Student: The target is a DUF2007 domain-containing protein from Caulobacter: MVPTAAETEVRLAGPEEADRFSRFLQGFLSANGFPFVIVHDTPEFLGQLRRVVFEDVCLSRKFASEWVNQRGTAGTA

The starting minibinder is: GLRIRILQPASPAIRRRVIREVKRRVREYRGYLRASPGRYEVYHAIPDPNAPAGRRAYLAEVEVSPDFEADLNQ

Predicted starting complex, target first:
Amino acid sequence: MVPTAAETEVRLAGPEEADRFSRFLQGFLSANGFPFVIVHDTPEFLGQLRRVVFEDVCLSRKFASEWVNQRGTAGTA
Amino acid sequence: GLRIRILQPASPAIRRRVIREVKRRVREYRGYLRASPGRYEVYHAIPDPNAPAGRRAYLAEVEVSPDFEADLNQ
């Protein structure tokens, strides 16, 4: 079974990262022409998981890549 | 059911437009939504000459329950 390529699963480490995710998402949408996106809030992990679904596989891959890149610069030692 | 709540101020005409477009997208994604009922955030941008970028994005909070498709077929 092939997973949905337009869906990105994002794991959030806490409320600070949830705020960063919201700001990143809004900036990403603005920079990419406000594409349609569905964000599923997954409450069973205390809001720690988001499923982000774009219409376009290329856009979903770009979103996931840019999120991972910006997250790597905010790591804790 | 399907409940749609727009979180920004909108005229009645804009509100109807956003709800119609959100319902169209919900219809398109109904297989996914049927498998995962719950709360969603849906972003939809429409042209707005009064907005700084010429477009205004509306955030819709969408609550999907297992009988949501009845609300789509009205």

All structures and binding changes here are computed, not measured.

The first step takes binder arginine 25 to alanine and tyrosine 32 to asparagine, from a start with no reliable placement on the target. Does that hurt or help?

Tutor: It hurts predicted binding, so the start remains the parent, the design we build on. The variant cannot be placed either, so contacts offer no explanation.

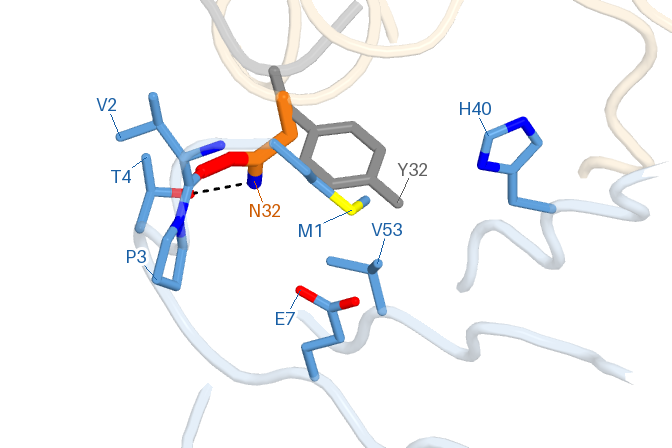
Tyrosine 32 to asparagine near target Val2, Glu7 and Val53, with the old side chain gray, the new orange and target residues blue. In every panel, a dashed line is a polar contact in that particular model; the discussion ignores those that don't recur across predictions.

Student: Give me a call on glutamate 28 to asparagine, in the same unplaced parent's first helix: keep, cut or indifferent?

Tutor: Keep; predicted binding improves greatly, making this the parent. The binder now docks, with a backbone hydrogen bond from Asn28 to target Val2. Removing a negative charge near target Glu55 may ease repulsion.

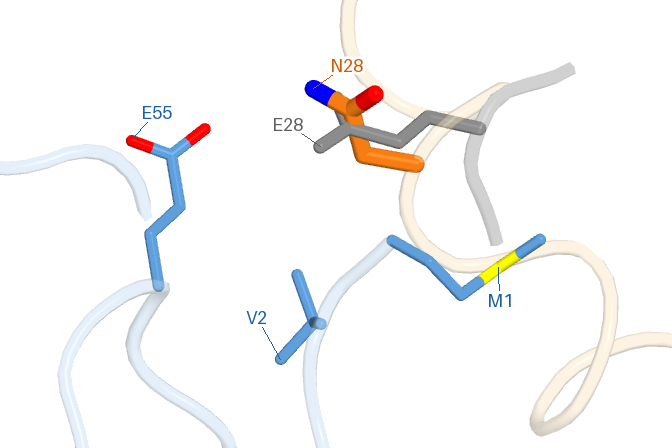
Glutamate 28 to asparagine, with target Met1, Val2 and Glu55.

Student: Are arginine 25 to methionine and tyrosine 43 to tryptophan expected to increase affinity? Arg25 touches target Phe36 and salt-bridges Glu55. Tyr43, on the binder's second strand, contacts target Leu25, Leu29 and Val37, pairing backbones with Val37.

Tutor: No; a large decrease is expected, and docking becomes uncertain. Lost charge pairing or an oversized ring could be responsible.

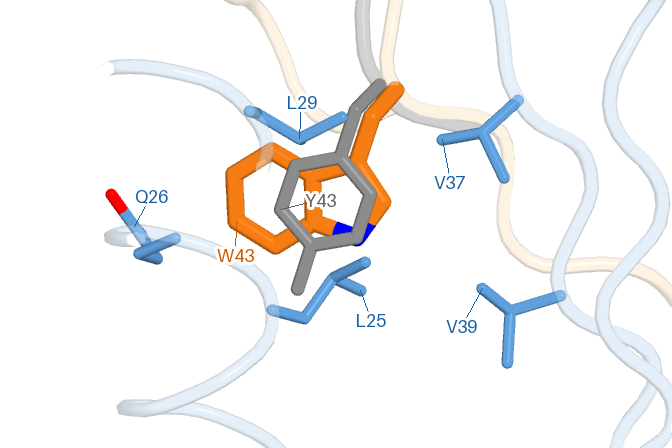
Tyrosine 43 to tryptophan, with target Leu25, Leu29 and Val37.

Student: Asparagine 28 to alanine and tyrosine 43 to isoleucine alter the residues bonded to target Val2 and Val37. Stronger or weaker?

Tutor: Much weaker in the prediction, with no dependable binding position. Isoleucine may fill the hydrophobic patch poorly, but either mutation could be at fault.

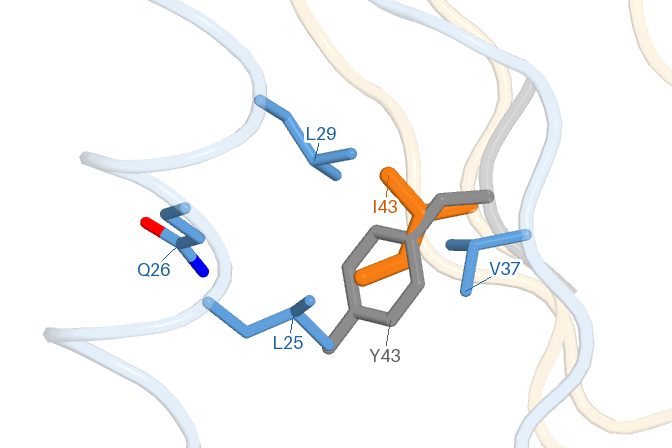
Tyrosine 43 to isoleucine, with target Leu25, Leu29 and Val37.

Student: Do serine 36 to arginine and glutamate 41 to tyrosine lose or gain affinity? The binder's loop residue Ser36 grazes target His40, while its Glu41 pairs backbones with target Val39, near the like-charged Asp41.

Tutor: Neither, as predicted, so the parent stays. Arg36 salt-bridges target Glu7, and Tyr41 keeps the pairing while resting against target Asp41. Binder Tyr43 loses its backbone bond, perhaps offsetting the gains.

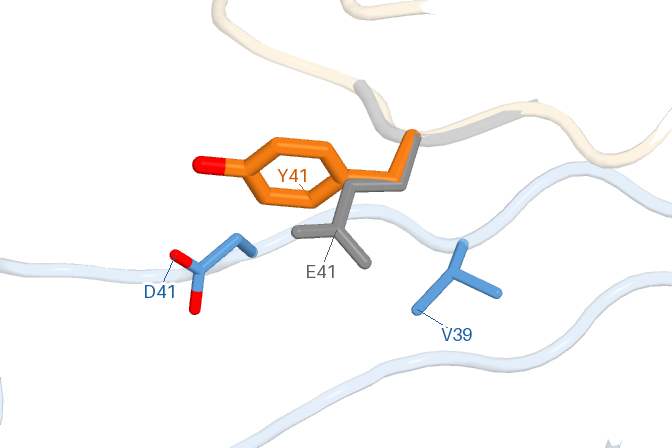
Glutamate 41 to tyrosine, with target Val39 and Asp41.

Student: With tyrosine 29 to phenylalanine and leucine 59 to proline, does the binder hold on as well? Tyr29 contacts target Val2, Phe36, Ile38, Val53 and Glu55, hydrogen-bonding to the Val53 and Glu55 backbones. Leu59 has no stable contact.

Tutor: No, it is predicted to hold far less well, and cannot be placed reliably. Phenylalanine lacks the bonding hydroxyl, and proline may disrupt the binder's third strand.

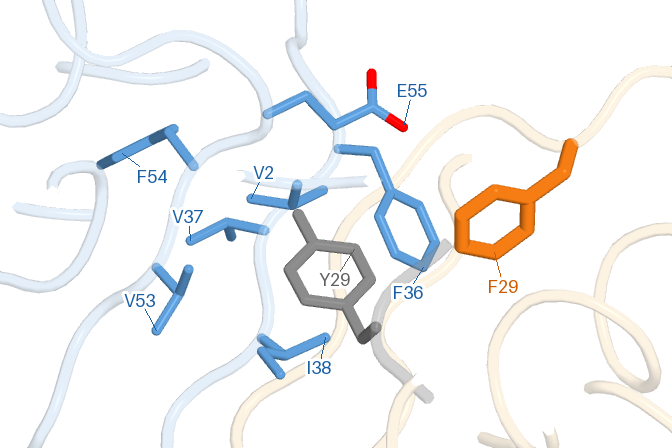
Tyrosine 29 to phenylalanine, overlaid on the parent's pose, with target Phe36, Val53 and Glu55.

Student: Does tyrosine 29 to tryptophan alone, at that same site, hurt or help?

Tutor: It hurts predicted binding badly, leaving no clear docking. The larger ring probably cannot reproduce tyrosine's fit and hydrogen bonds.

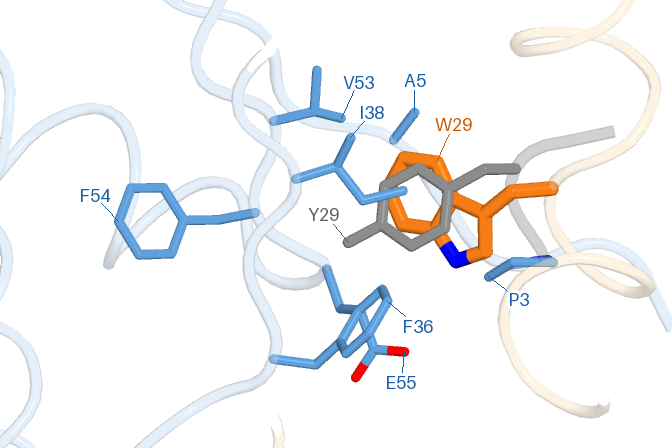
Tyrosine 29 to tryptophan, with target Phe36, Ile38, Val53 and Glu55.

Student: Your call on valine 26 to leucine with serine 36 to arginine? Val26 rests against target Phe36, and Ser36 brushes target His40.

Tutor: Keep; predicted binding improves, and both enter the parent. Leu26 only grazes target Phe36 and Ile38. Arg36 salt-bridges target Glu7 and lies against His40 and the like-charged Arg51. Binder Tyr32, Pro37 and Arg39 gain hydrogen bonds. A better anchored loop may help, but Arg36 brings no net gain alongside Tyr41, so it cannot take sole credit.

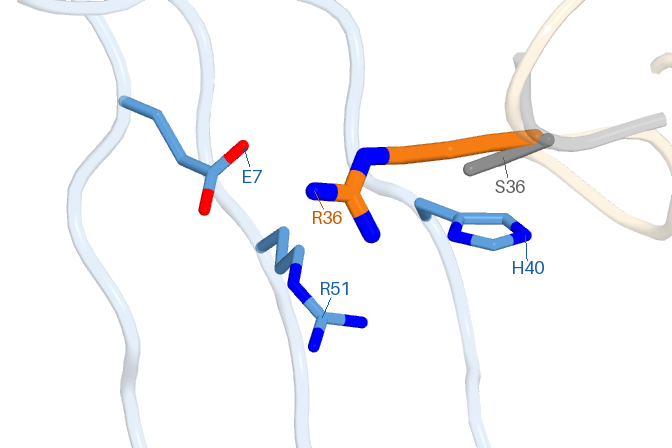
Serine 36 to arginine, with target Glu7, His40 and Arg51.

Student: Is tyrosine 43 to leucine, against target Leu25, Leu29 and Val37, expected to increase affinity?

Tutor: No; a large decrease is expected. Leu43 makes no lasting contact, the binder shifts, and its Tyr29 loses target Val2 and Val53. Tyrosine's shape seems to matter beyond hydrophobicity, consistent with the tryptophan and isoleucine variants.

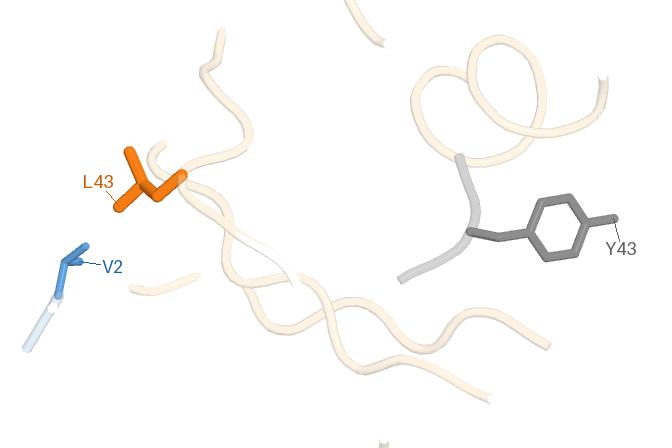
Tyrosine 43 to leucine, with the parent overlaid on the new pose and target Val2 drawn.

Student: Tyrosine 32 to histidine with leucine 59 to valine: stronger or weaker? Tyr32 hydrogen-bonds to target Glu7 and touches Ile38 and Val53; Leu59 has no regular partner.

Tutor: Stronger, by prediction, and this becomes the parent. His32 hydrogen-bonds to the backbones of target Val2 and Pro3 and contacts Val2, Thr4 and Val53. Binder Tyr43 adds target Val39, while Val59 stays off the interface. Securing the target's N-terminus may explain the gain, though neither mutation is isolated.

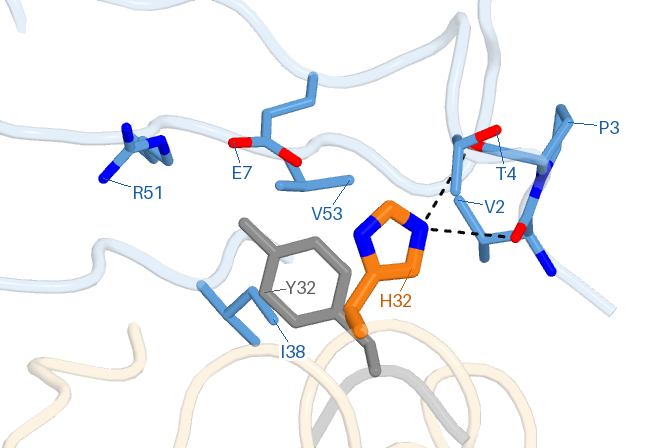
Tyrosine 32 to histidine, with target Val2, Pro3, Thr4 and Glu7.

Student: Does alanine 45 to phenylalanine lose or gain affinity? Ala45 sits against target Phe34.

Tutor: It loses predicted affinity. Phe45 reaches target Leu29 as well as Phe34, and binder Ala53 gains Phe34. However, binder Ala57 loses that contact and Tyr43 loses target Val39, suggesting that bulk displaces neighbours.

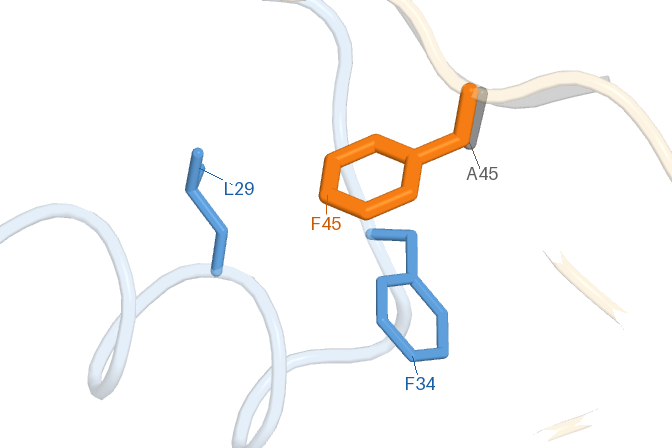
Alanine 45 to phenylalanine, with target Leu29 and Phe34.

Student: Does the binder hold on as well with alanine 45 to isoleucine and arginine 55 to tyrosine? Ala45 meets target Phe34; Arg55 skims target Gly33 and Phe34.

Tutor: No, its modelled hold is weaker. Ile45 retains Phe34, but Tyr55 has no persistent contact. Crowding at 45 is again plausible, though either mutation could matter.

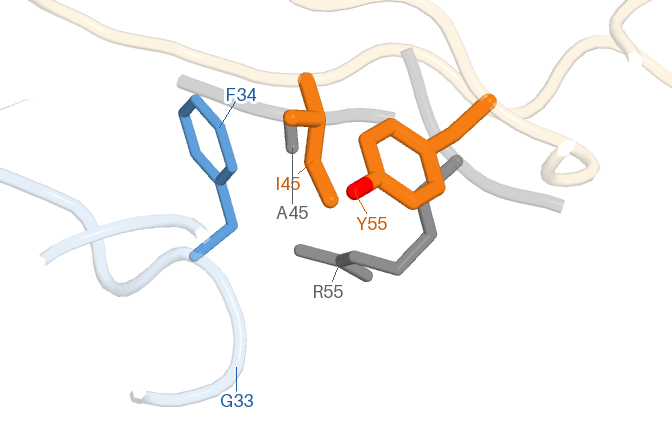
Alanine 45 to isoleucine and arginine 55 to tyrosine, with target Gly33 and Phe34.

Student: Do asparagine 28 to aspartate and arginine 36 to asparagine hurt or help? Asn28 bonds to target Val2, and Arg36 pairs with target Glu7.

Tutor: They hurt predicted binding. Asp28 hardly reaches Val2. Asn36 touches target His40 and hydrogen-bonds to Arg51, but the salt bridge goes, as do binder Tyr29's hydrogen bonds. Added negative charge and lost positive charge may both suit the nearby target glutamates poorly.

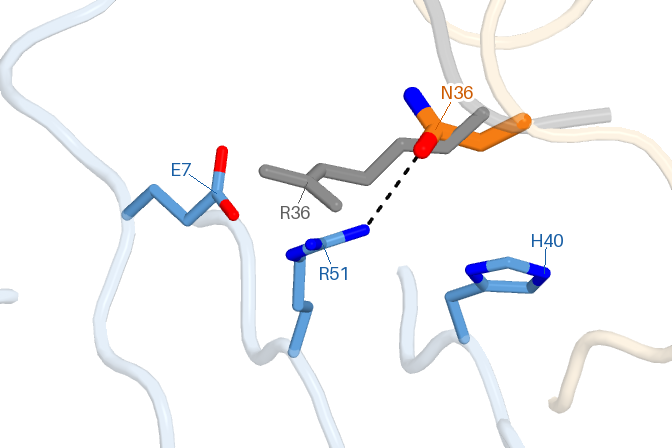
Arginine 36 to asparagine, with target Glu7, His40 and Arg51.

Student: Keep or cut proline 49 to glutamate, in a loop, with alanine 70 to leucine, in the second helix? Neither original residue consistently touches the target.

Tutor: Cut; predicted binding worsens. The replacements also stay off the interface, yet binder Asn28 and Tyr29 lose their hydrogen bonds to the target. Direct contacts don't explain why.

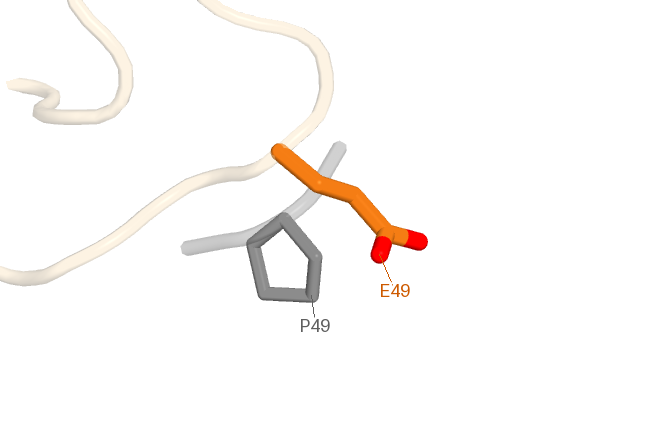
Proline 49 to glutamate, with no target residue close enough to draw.

Student: Should arginine 25 to methionine with arginine 39 to leucine increase affinity? These arginines salt-bridge target Glu55 and Asp41, respectively.

Tutor: No; a large decrease is expected. Met25 still touches target Phe36, and Leu39 keeps a backbone bond to target Asp41. The salt bridges vanish, along with hydrogen bonds from binder Asn28 and Tyr29. Charge pairing probably matters, though each arginine's share is unclear.

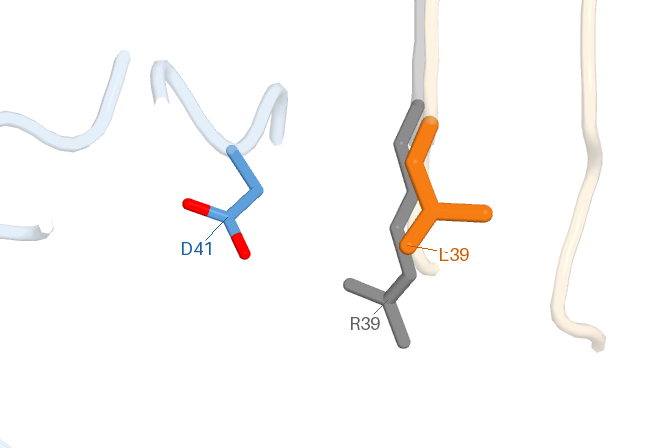
Arginine 39 to leucine, with target Asp41.

Student: Stronger or weaker for tyrosine 29 to valine with arginine 36 to glutamine? Tyr29 bonds to target Val53 and Glu55, and Arg36 to target Glu7.

Tutor: Far weaker, as modelled. Val29 contacts only target Ile38, and Gln36 touches target His40 and Arg51 without the salt bridge. Binder Asn28 gains a bond to target Glu55, but His32 loses its bonds to the target's N-terminus. Valine is probably too short, and the lost charge may contribute.

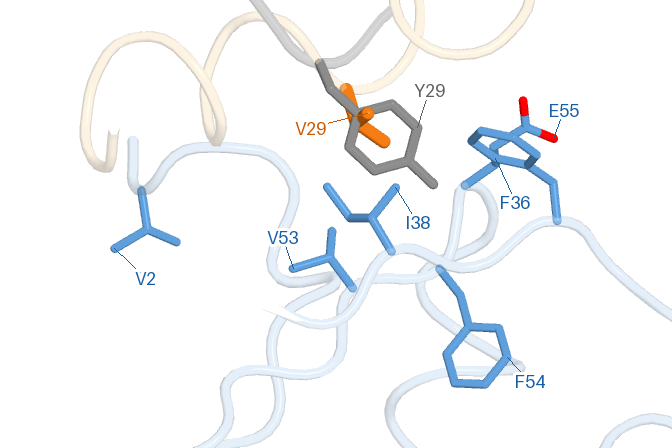
Tyrosine 29 to valine, with target Ile38, Val53 and Glu55.

Student: Does glutamate 41 to leucine lose or gain affinity? Glu41 pairs backbones with target Val39, close to Asp41.

Tutor: Neither gain nor loss is predicted, so the parent stays. Leu41 keeps the pairing and removes the like charge. As with tyrosine here, the backbone seems to matter more than the side chain.

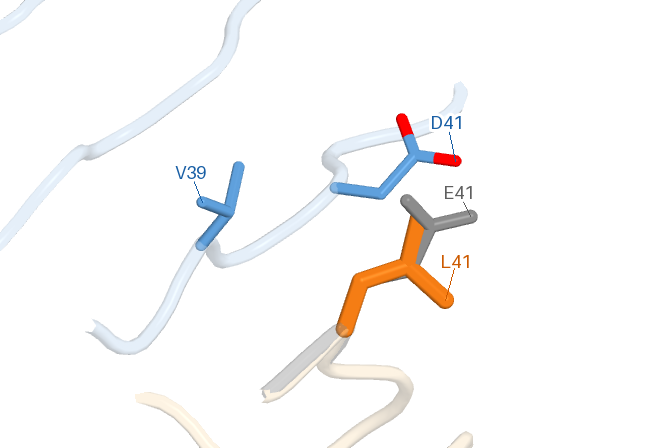
Glutamate 41 to leucine, with target Val39 and Asp41.

Student: Which design is best overall?

Tutor: The one carrying valine 26 to leucine, glutamate 28 to asparagine, tyrosine 32 to histidine, serine 36 to arginine and leucine 59 to valine. It is predicted to bind far better than the start, with a confidently modelled interface: GLRIRILQPASPAIRRRVIREVKRRLRNYRGHLRARPGRYEVYHAIPDPNAPAGRRAYVAEVEVSPDFEADLNQ

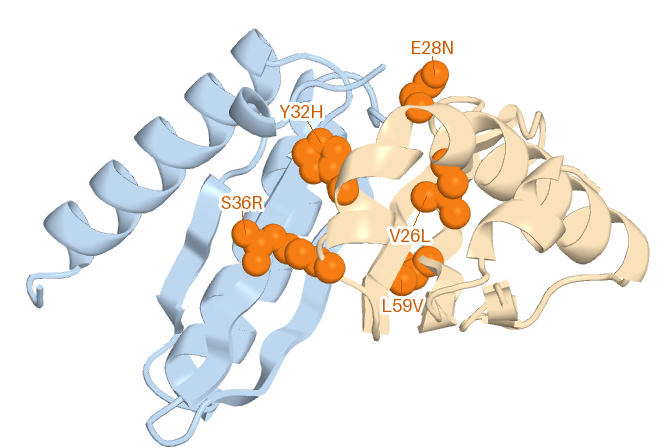
The final complex, target pale blue and binder pale orange, with side chains that differ from the start as orange spheres.

Student: What does this target want from a binder?

Tutor: The predictions favor a strand whose positions 39, 41 and 43 pair backbones with target Asp41, Val39 and Val37. They favor tyrosine at binder 43, against target Leu25 and Leu29, and at binder 29, combining hydrophobic contact with hydrogen bonds to the target backbone. Neutral asparagine suits 28, while 41 tolerates varied side chains.

With less certainty, since the mutations come in pairs, they favor histidine at 32 against the target's N-terminus, and arginines at 25, 36 and 39 facing target Glu55, Glu7 and Asp41. Avoid replacing either anchoring tyrosine, removing those positive charges, putting an acid at 28, or adding bulk at 45, where alanine fits against target Phe34.